Side-chain requirements of a nanobody interface with Acel_0486

An arginine lay second in the target chain, on the first strand, where it offered a binder both backbone for hydrogen bonding and a long, positively charged side chain. Close by was a largely nonpolar helical surface of proline, valine, leucine and alanine. These features formed most of the site studied on the UPF0235 protein Acel_0486 from Acidothermus cellulolyticus. All structures and binding effects described here were model predictions, and none should be taken as an experimental finding.

Target sequence: MRLVIHVRPGSSRATVGGSHNGALIVAVREPAEHGRATDAALAAVAQAFGVPKSQVRLVSGATSRRKIIDVIDGDPVRLAELLAR

Starting nanobody sequence: EVQLVESGGGLVQPGGSLRLSCAASGRTSSIYAMAWFRQAPGQEREFVAGISLKSGSTLYADSVRGRFTNSRDNSKNTLYLQMNSLRAEDTAVYYCAAQNYEVDVIIPVPLIYVYWGQGTLVTVSS

Co-folded model of the target and the binder:
Amino acid sequence: MRLVIHVRPGSSRATVGGSHNGALIVAVREPAEHGRATDAALAAVAQAFGVPKSQVRLVSGATSRRKIIDVIDGDPVRLAELLAR
Amino acid sequence: EVQLVESGGGLVQPGGSLRLSCAASGRTSSIYAMAWFRQAPGQEREFVAGISLKSGSTLYADSVRGRFTNSRDNSKNTLYLQMNSLRAEDTAVYYCAAQNYEVDVIIPVPLIYVYWGQGTLVTVSS
């Protein structure tokens, strides 16, 4: 399942939920430094979908807040729940 | 803002066919999937069929698989539902819906569909 996320680095809490301009919001504590916020965002998404971290892959947007990711075996119903938060 | 207008509902005998249309207008570039839902009296709205406008992938409810076909025109602003081999249990108000989240799969629950048509009645009766 491919989807777009909007990453908010340097947040006080790590959360996954809600939407911004058609993207799932992923807030992480890690700063916007090379790869740290991205790695944390992929891990947070894996936890939110209940899948292993290895099943969440960055497709594009390594240097962008707006990222395309692949969630292998991700549940579309779970995605709807997260988006509606 | 997106507007959806359904048409093509009516009365048909069991075993008959109907083709529903859903015309989308307004800011349609923000739509990533469109779907048909239906609601019979006293029932919850149920997923019927959907199409991803990003990938072209389709999904059908088990109850309509093999009988109903989603398609769209070249402009991708009009969604069609071809309904064949109609049964009494297909009697419902049919709603077109659209969602604006960037995902390549069809989400078969009404929760995230932000735009809805007013509905078109399909009655299957002898």

Residues were numbered sequentially along each chain, without an antibody numbering scheme. The starting nanobody engaged the target through its third complementarity-determining loop, CDR3. Its Glu102 and Asp104 formed backbone hydrogen bonds with target Val4, Gly22 and Arg2, and Glu102 also made a salt bridge to target Arg66. Binder Tyr101, Val103 and Val105 covered neighboring surface, while Ile107, Val109, Leu111 and Ile112 lay along the target helix from Pro76 to Ala84. In each round, a script made substitutions in the current lead, initially the starting design, and the variant was compared with that lead.

The first change modeled was isoleucine 106 to valine, and it appeared to enhance binding. Both side chains only grazed target Pro76, although binder Val109 gained a contact with target Ala80. Removing one carbon may have let the loop settle differently against the helix, but the contacts at position 106 offered no direct explanation. Val106 was carried forward.

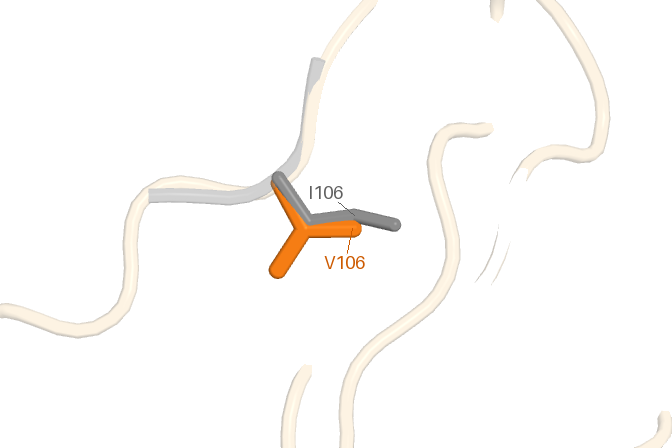
Isoleucine 106 to valine, with the old side chain gray and the new one orange; target residues, blue in these close-ups, were too distant to be drawn here. The close-ups each come from a single predicted structure, whose polar contacts are dashed; the text counts only contacts that most of the models share.

For valine 105 to phenylalanine, predicted binding suffered greatly. The ring kept the valine's contacts with target Met1 and Pro76 and reached Leu79 as well. However, binder Val103 lost Met1 and Leu79, and Asp104 lost its backbone pairing with target Arg2. The larger residue probably displaced its neighbors, and the variant was discarded.

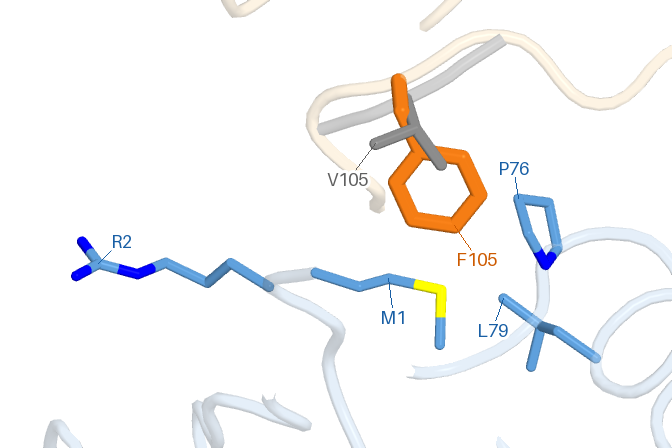
Valine 105 to phenylalanine, with target Met1, Arg2, Pro76 and Leu79.

Changing isoleucine 107 to valine was expected to weaken the complex. Isoleucine had touched both Pro76 and Leu79 of the target, whereas valine reached only Pro76, and binder Val109 and Ile112 both lost target Ala80. The extra carbon seemed to help seat this stretch of the loop on the helix, and Ile107 was retained.

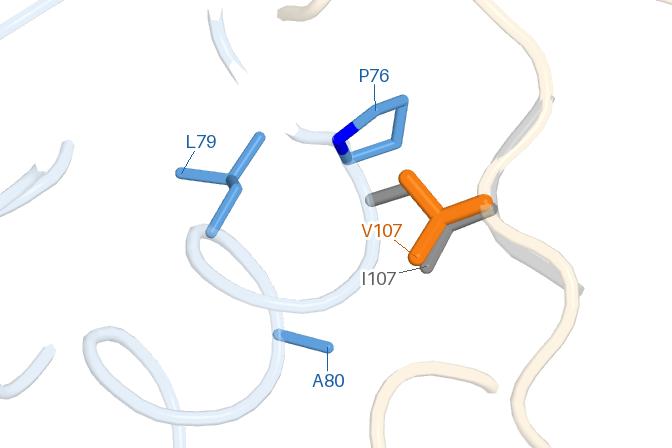
Isoleucine 107 to valine, with target Pro76, Leu79 and Ala80.

The next round modeled tyrosine 101 to leucine, which appeared to impair binding. Tyrosine had spanned target Ser19, Gly22 and Leu83. Leucine exchanged Ser19 for Leu79, and binder Leu111 lost target Ala84. A short, wholly nonpolar side chain may have been a poorer match for this boundary between a polar turn and the helix, so the tyrosine stayed.

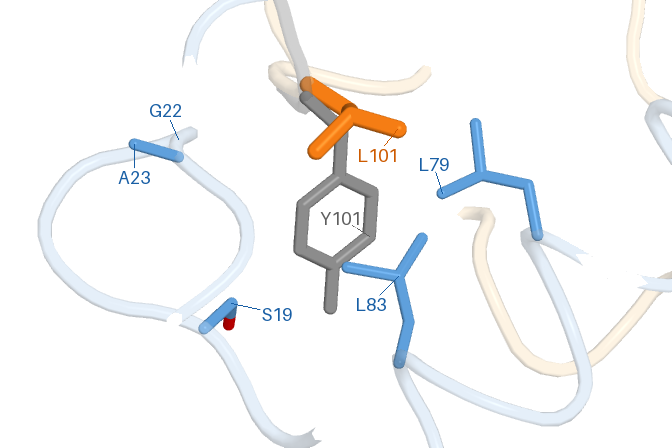
Tyrosine 101 to leucine, with target Ser19, Gly22, Leu79 and Leu83.

With valine 109 to leucine, computed binding fell sharply. Valine had rested against target Val77 and Ala80, but leucine kept only Val77 despite being larger. Valine branches immediately beside the backbone, and that compact shape probably suited the shallow helical surface better. The current lead was unchanged.

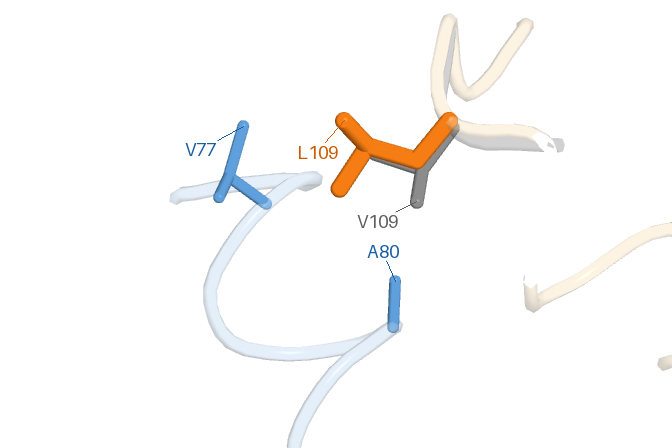
Valine 109 to leucine, with target Val77 and Ala80.

Together, valine 103 to alanine, aspartate 104 to serine and leucine 111 to proline were expected to weaken the complex severely. The original residues had contacted target Met1, Leu3 and Leu79, target Arg2, and target Ala84, respectively, but the variant could not be placed reliably on the target. Lost nonpolar surface, lost charge and a constrained backbone were all plausible causes that this round could not separate. None of the substitutions was kept.

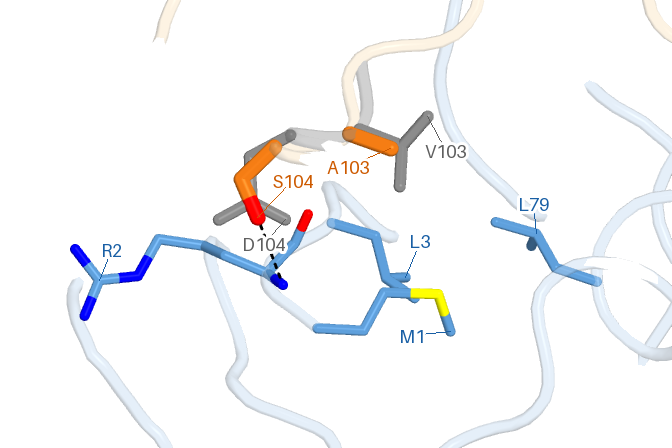
Valine 103 to alanine and aspartate 104 to serine, with target Met1, Arg2, Leu3 and Leu79.

When tyrosine 101 to arginine was modeled, it appeared to leave binding essentially unaffected. Arginine retained target Gly22 and Leu83 but not Ser19, so the loss of Ser19 was unlikely to be the whole explanation for the leucine result. Tyrosine and arginine both have a long reach and a polar tip, which may be what this position required. With no gain, Tyr101 remained.

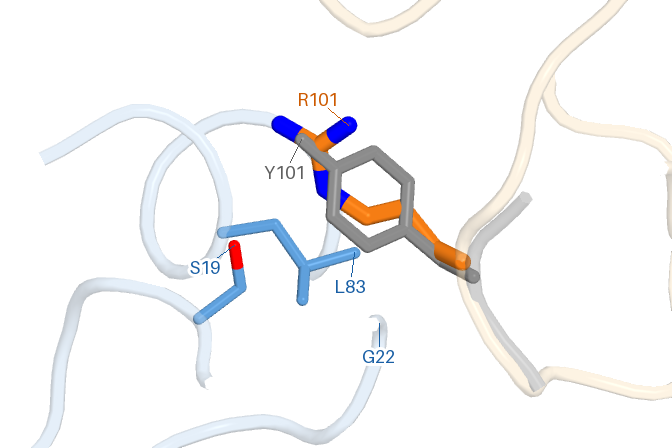
Tyrosine 101 to arginine, with target Ser19, Gly22 and Leu83.

In the case of tyrosine 101 to glutamate, valine 109 to threonine and isoleucine 112 to alanine, predicted binding suffered heavily. All three original residues had touched the target helix, at Leu83, Val77 or Ala80, and no dependable arrangement of the complex emerged without them. The combined loss of nonpolar surface was a likely cause, although no single substitution could be blamed. The set was rejected.

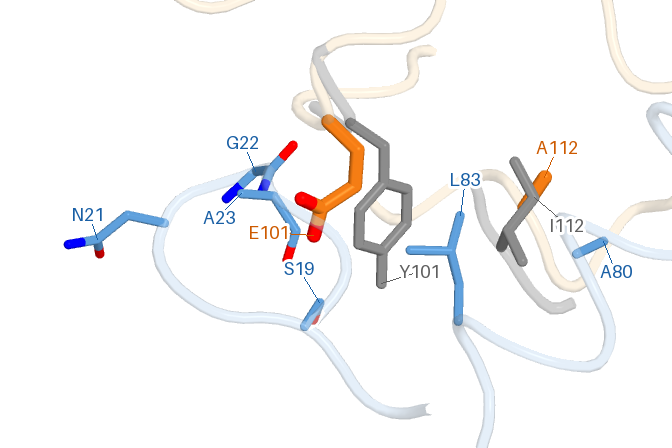
Tyrosine 101 to glutamate and isoleucine 112 to alanine, laid onto the earlier design's pose, with target Ser19, Gly22, Ala80 and Leu83.

On its own, aspartate 104 to serine was expected to weaken the complex. Serine preserved the hydrogen bonds and packing with target Arg2, so the contacts did not account for the decline. Aspartate's negative charge may have been favorable near the arginine, even though no salt bridge was modeled between them. Asp104 was retained.

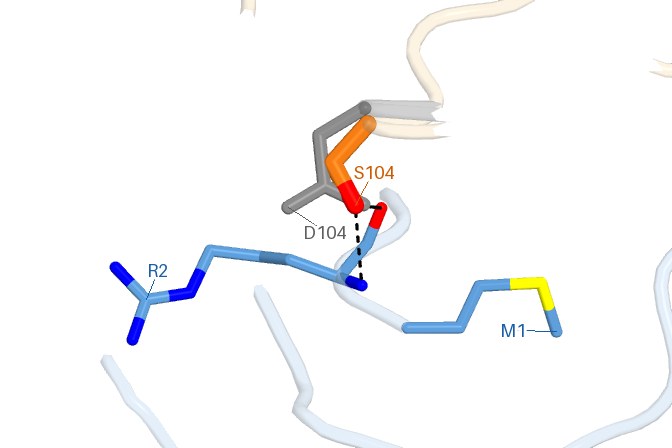
Aspartate 104 to serine, with target Met1 and Arg2.

Modeled together, tyrosine 101 to serine, aspartate 104 to methionine and isoleucine 112 to tryptophan appeared to impair binding greatly. The position of the nanobody on the target became uncertain. The variant had shortened the residue beside target Leu83, removed the charge near Arg2 and introduced a large ring where isoleucine had met Ala80. Any of these could have contributed, and none was carried forward.

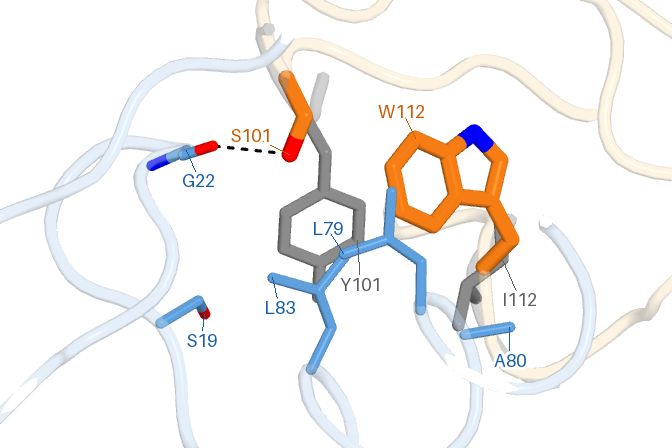
Tyrosine 101 to serine and isoleucine 112 to tryptophan, with target Ser19, Gly22, Leu79, Ala80 and Leu83.

For valine 106 to phenylalanine, predicted binding dropped steeply. Valine's faint contact with target Pro76 disappeared, the ring found no consistent partner, and binder Val109 lost target Val77. Since valine had also outperformed isoleucine here, added bulk may have disturbed the shape of the loop. Val106 stayed.

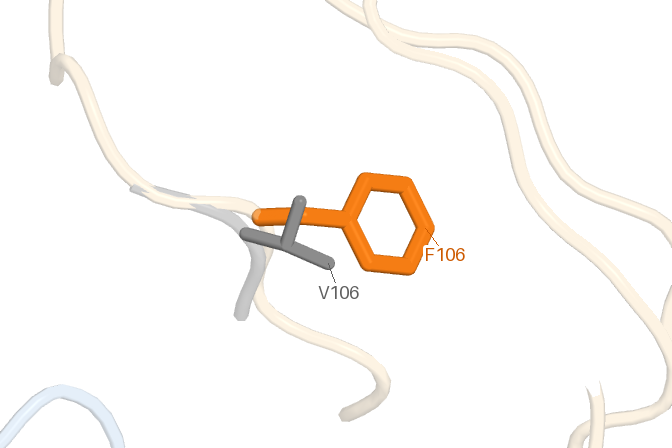
Valine 106 to phenylalanine, with no target residue near enough to be drawn.

The single substitution of valine 103 to alanine was expected to weaken the complex greatly. Valine had contacted target Met1, Leu3 and Leu79, joining strand to helix, while alanine reached only Leu3. The two missing methyl groups probably left a gap in this nonpolar cluster, which may also have contributed to the result for the earlier combination containing Ala103. The valine was kept.

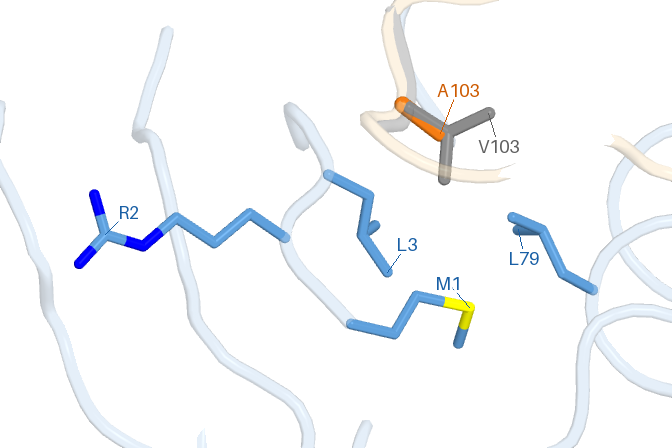
Valine 103 to alanine, with target Met1, Arg2, Leu3 and Leu79.

Another round modeled asparagine 100 to arginine, and it appeared to enhance binding. Each residue made only marginal contact with target Gly22, and binder Val109 lost target Ala80, so the contacts left the gain unexplained. An effect on loop conformation or longer-range electrostatics was possible. This variant became the current lead.

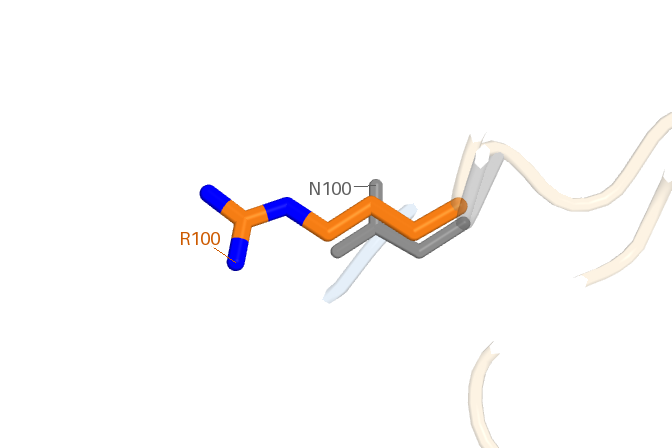
Asparagine 100 to arginine, with no target residue within drawing distance.

As for isoleucine 112 to valine, computed binding was about the same. Valine maintained the contact with target Ala80 and also touched Leu83, suggesting that either branched side chain could cover this part of the helix. The current lead kept its isoleucine.

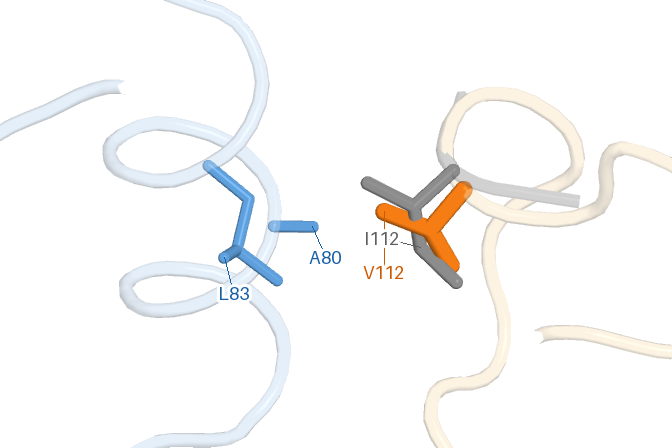
Isoleucine 112 to valine, with target Ala80 and Leu83.

The combination of serine 52 to asparagine, glutamine 99 to asparagine and isoleucine 112 to valine was expected to strengthen the complex. Position 52, in CDR2, and position 99, in CDR3, had no persistent target contact before or after, and Val112 still met target Ala80. Binder Val109 regained Ala80, while Ile107 lost target Pro76. Because Val112 alone had been neutral, the gain presumably involved one or both asparagines, perhaps through the loop's support, but neither was tested separately. All three substitutions entered the current lead.

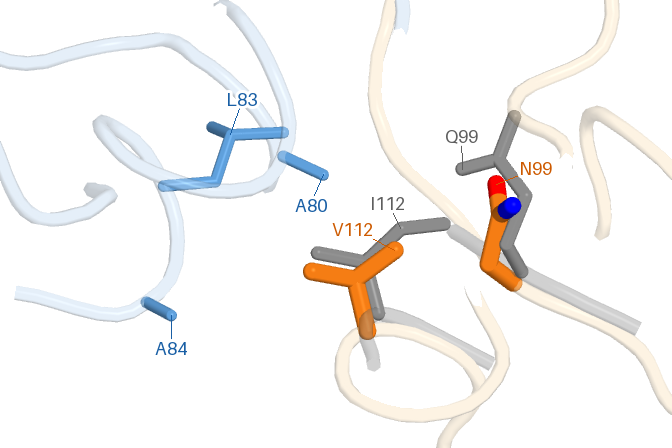
Isoleucine 112 to valine and glutamine 99 to asparagine, with target Ala80, Leu83 and Ala84.

Modeling aspartate 104 to glutamine indicated impaired binding. Glutamine preserved the backbone pairing and packing with target Arg2 but lost aspartate's additional hydrogen bond to that residue's backbone. Serine had kept this bond and still fared worse, so the missing negative charge was the more consistent explanation for both. Asp104 again remained.

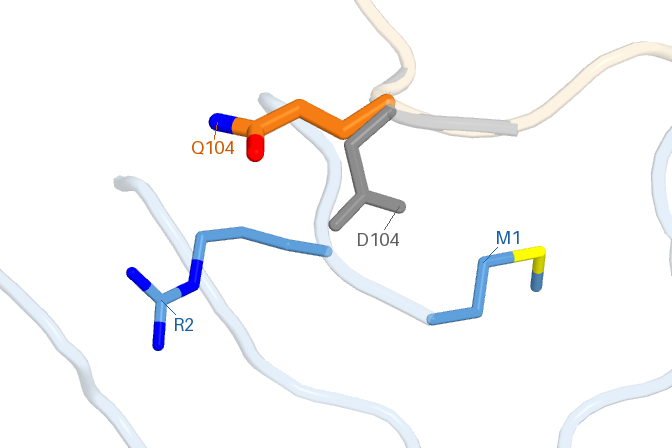
Aspartate 104 to glutamine, with target Met1 and Arg2.

With tyrosine 101 to lysine, glutamate 102 to alanine and aspartate 104 to glutamate, predicted binding suffered greatly. No trustworthy binding mode was obtained. The substitutions simultaneously removed the ring against target Leu83, the charge paired with Arg66 and the short side chain at Arg2, so the result did not show whether glutamate alone could replace Asp104. The variant was set aside.

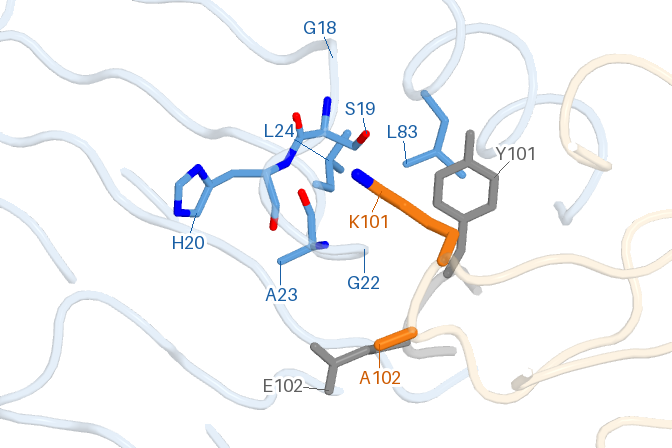
Glutamate 102 to alanine and tyrosine 101 to lysine, laid onto the earlier design's pose, with target Ser19, His20, Gly22 and Leu83.

Changing glutamate 102 to isoleucine was expected to leave the complex about as stable as before. The salt bridge to target Arg66 disappeared, but the backbone hydrogen bonds to Val4 and Gly22 persisted, and isoleucine lay against both residues. Either the salt bridge had contributed little or the added packing offset its loss. Glu102 was retained.

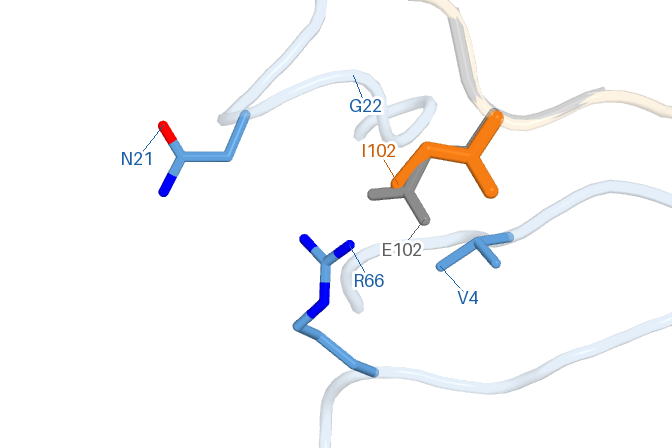
Glutamate 102 to isoleucine, with target Val4, Asn21, Gly22 and Arg66.

The best design overall carried serine 52 to asparagine, glutamine 99 to asparagine, asparagine 100 to arginine, isoleucine 106 to valine and isoleucine 112 to valine. It was predicted to bind far better than the starting nanobody, with a confidently modeled interface. In this model, binder Ile107 rested on target Leu79 and Ala80, and Leu111 no longer contacted target Ala84.

Final nanobody sequence: EVQLVESGGGLVQPGGSLRLSCAASGRTSSIYAMAWFRQAPGQEREFVAGINLKSGSTLYADSVRGRFTNSRDNSKNTLYLQMNSLRAEDTAVYYCAANRYEVDVVIPVPLVYVYWGQGTLVTVSS

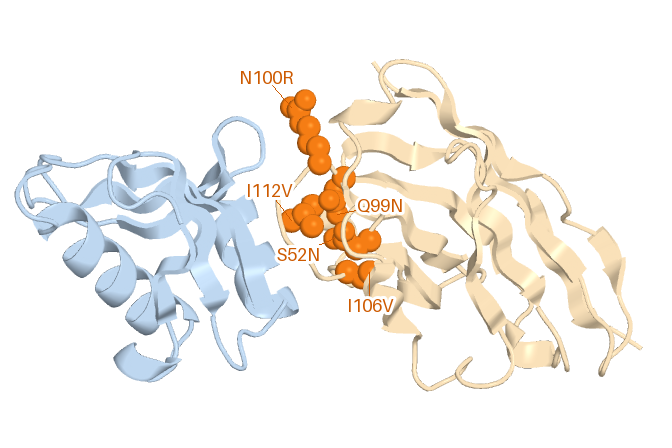
The whole final complex, with the target pale blue, the binder pale orange and the side chains that differ from the start shown as orange spheres.

Taken together, the predictions favored a CDR3 that paired its backbone with target Arg2, Val4 and Gly22 and laid closely fitted aliphatic side chains over the adjoining strand and helix. On the binder, this meant valine at 103 against target Met1, Leu3 and Leu79, valine at 105 beside Met1 and Pro76, isoleucine at 107 reaching Leu79, and valine at 109 on Val77 and Ala80. Position 104 favored aspartate over the neutral serine and glutamine. Position 101 accepted tyrosine or arginine, 102 glutamate or isoleucine, and 112 isoleucine or valine.

The predictions argued against shortening the side chains at 103 or 107, placing phenylalanine at 105 or 106, introducing leucine at 101 or 109, and replacing several of the main contact residues at once. The modeled gains came with the central contacts preserved and mostly peripheral positions changed, favoring valine at 106, arginine at 100 and, as a group, Asn52, Asn99 and Val112.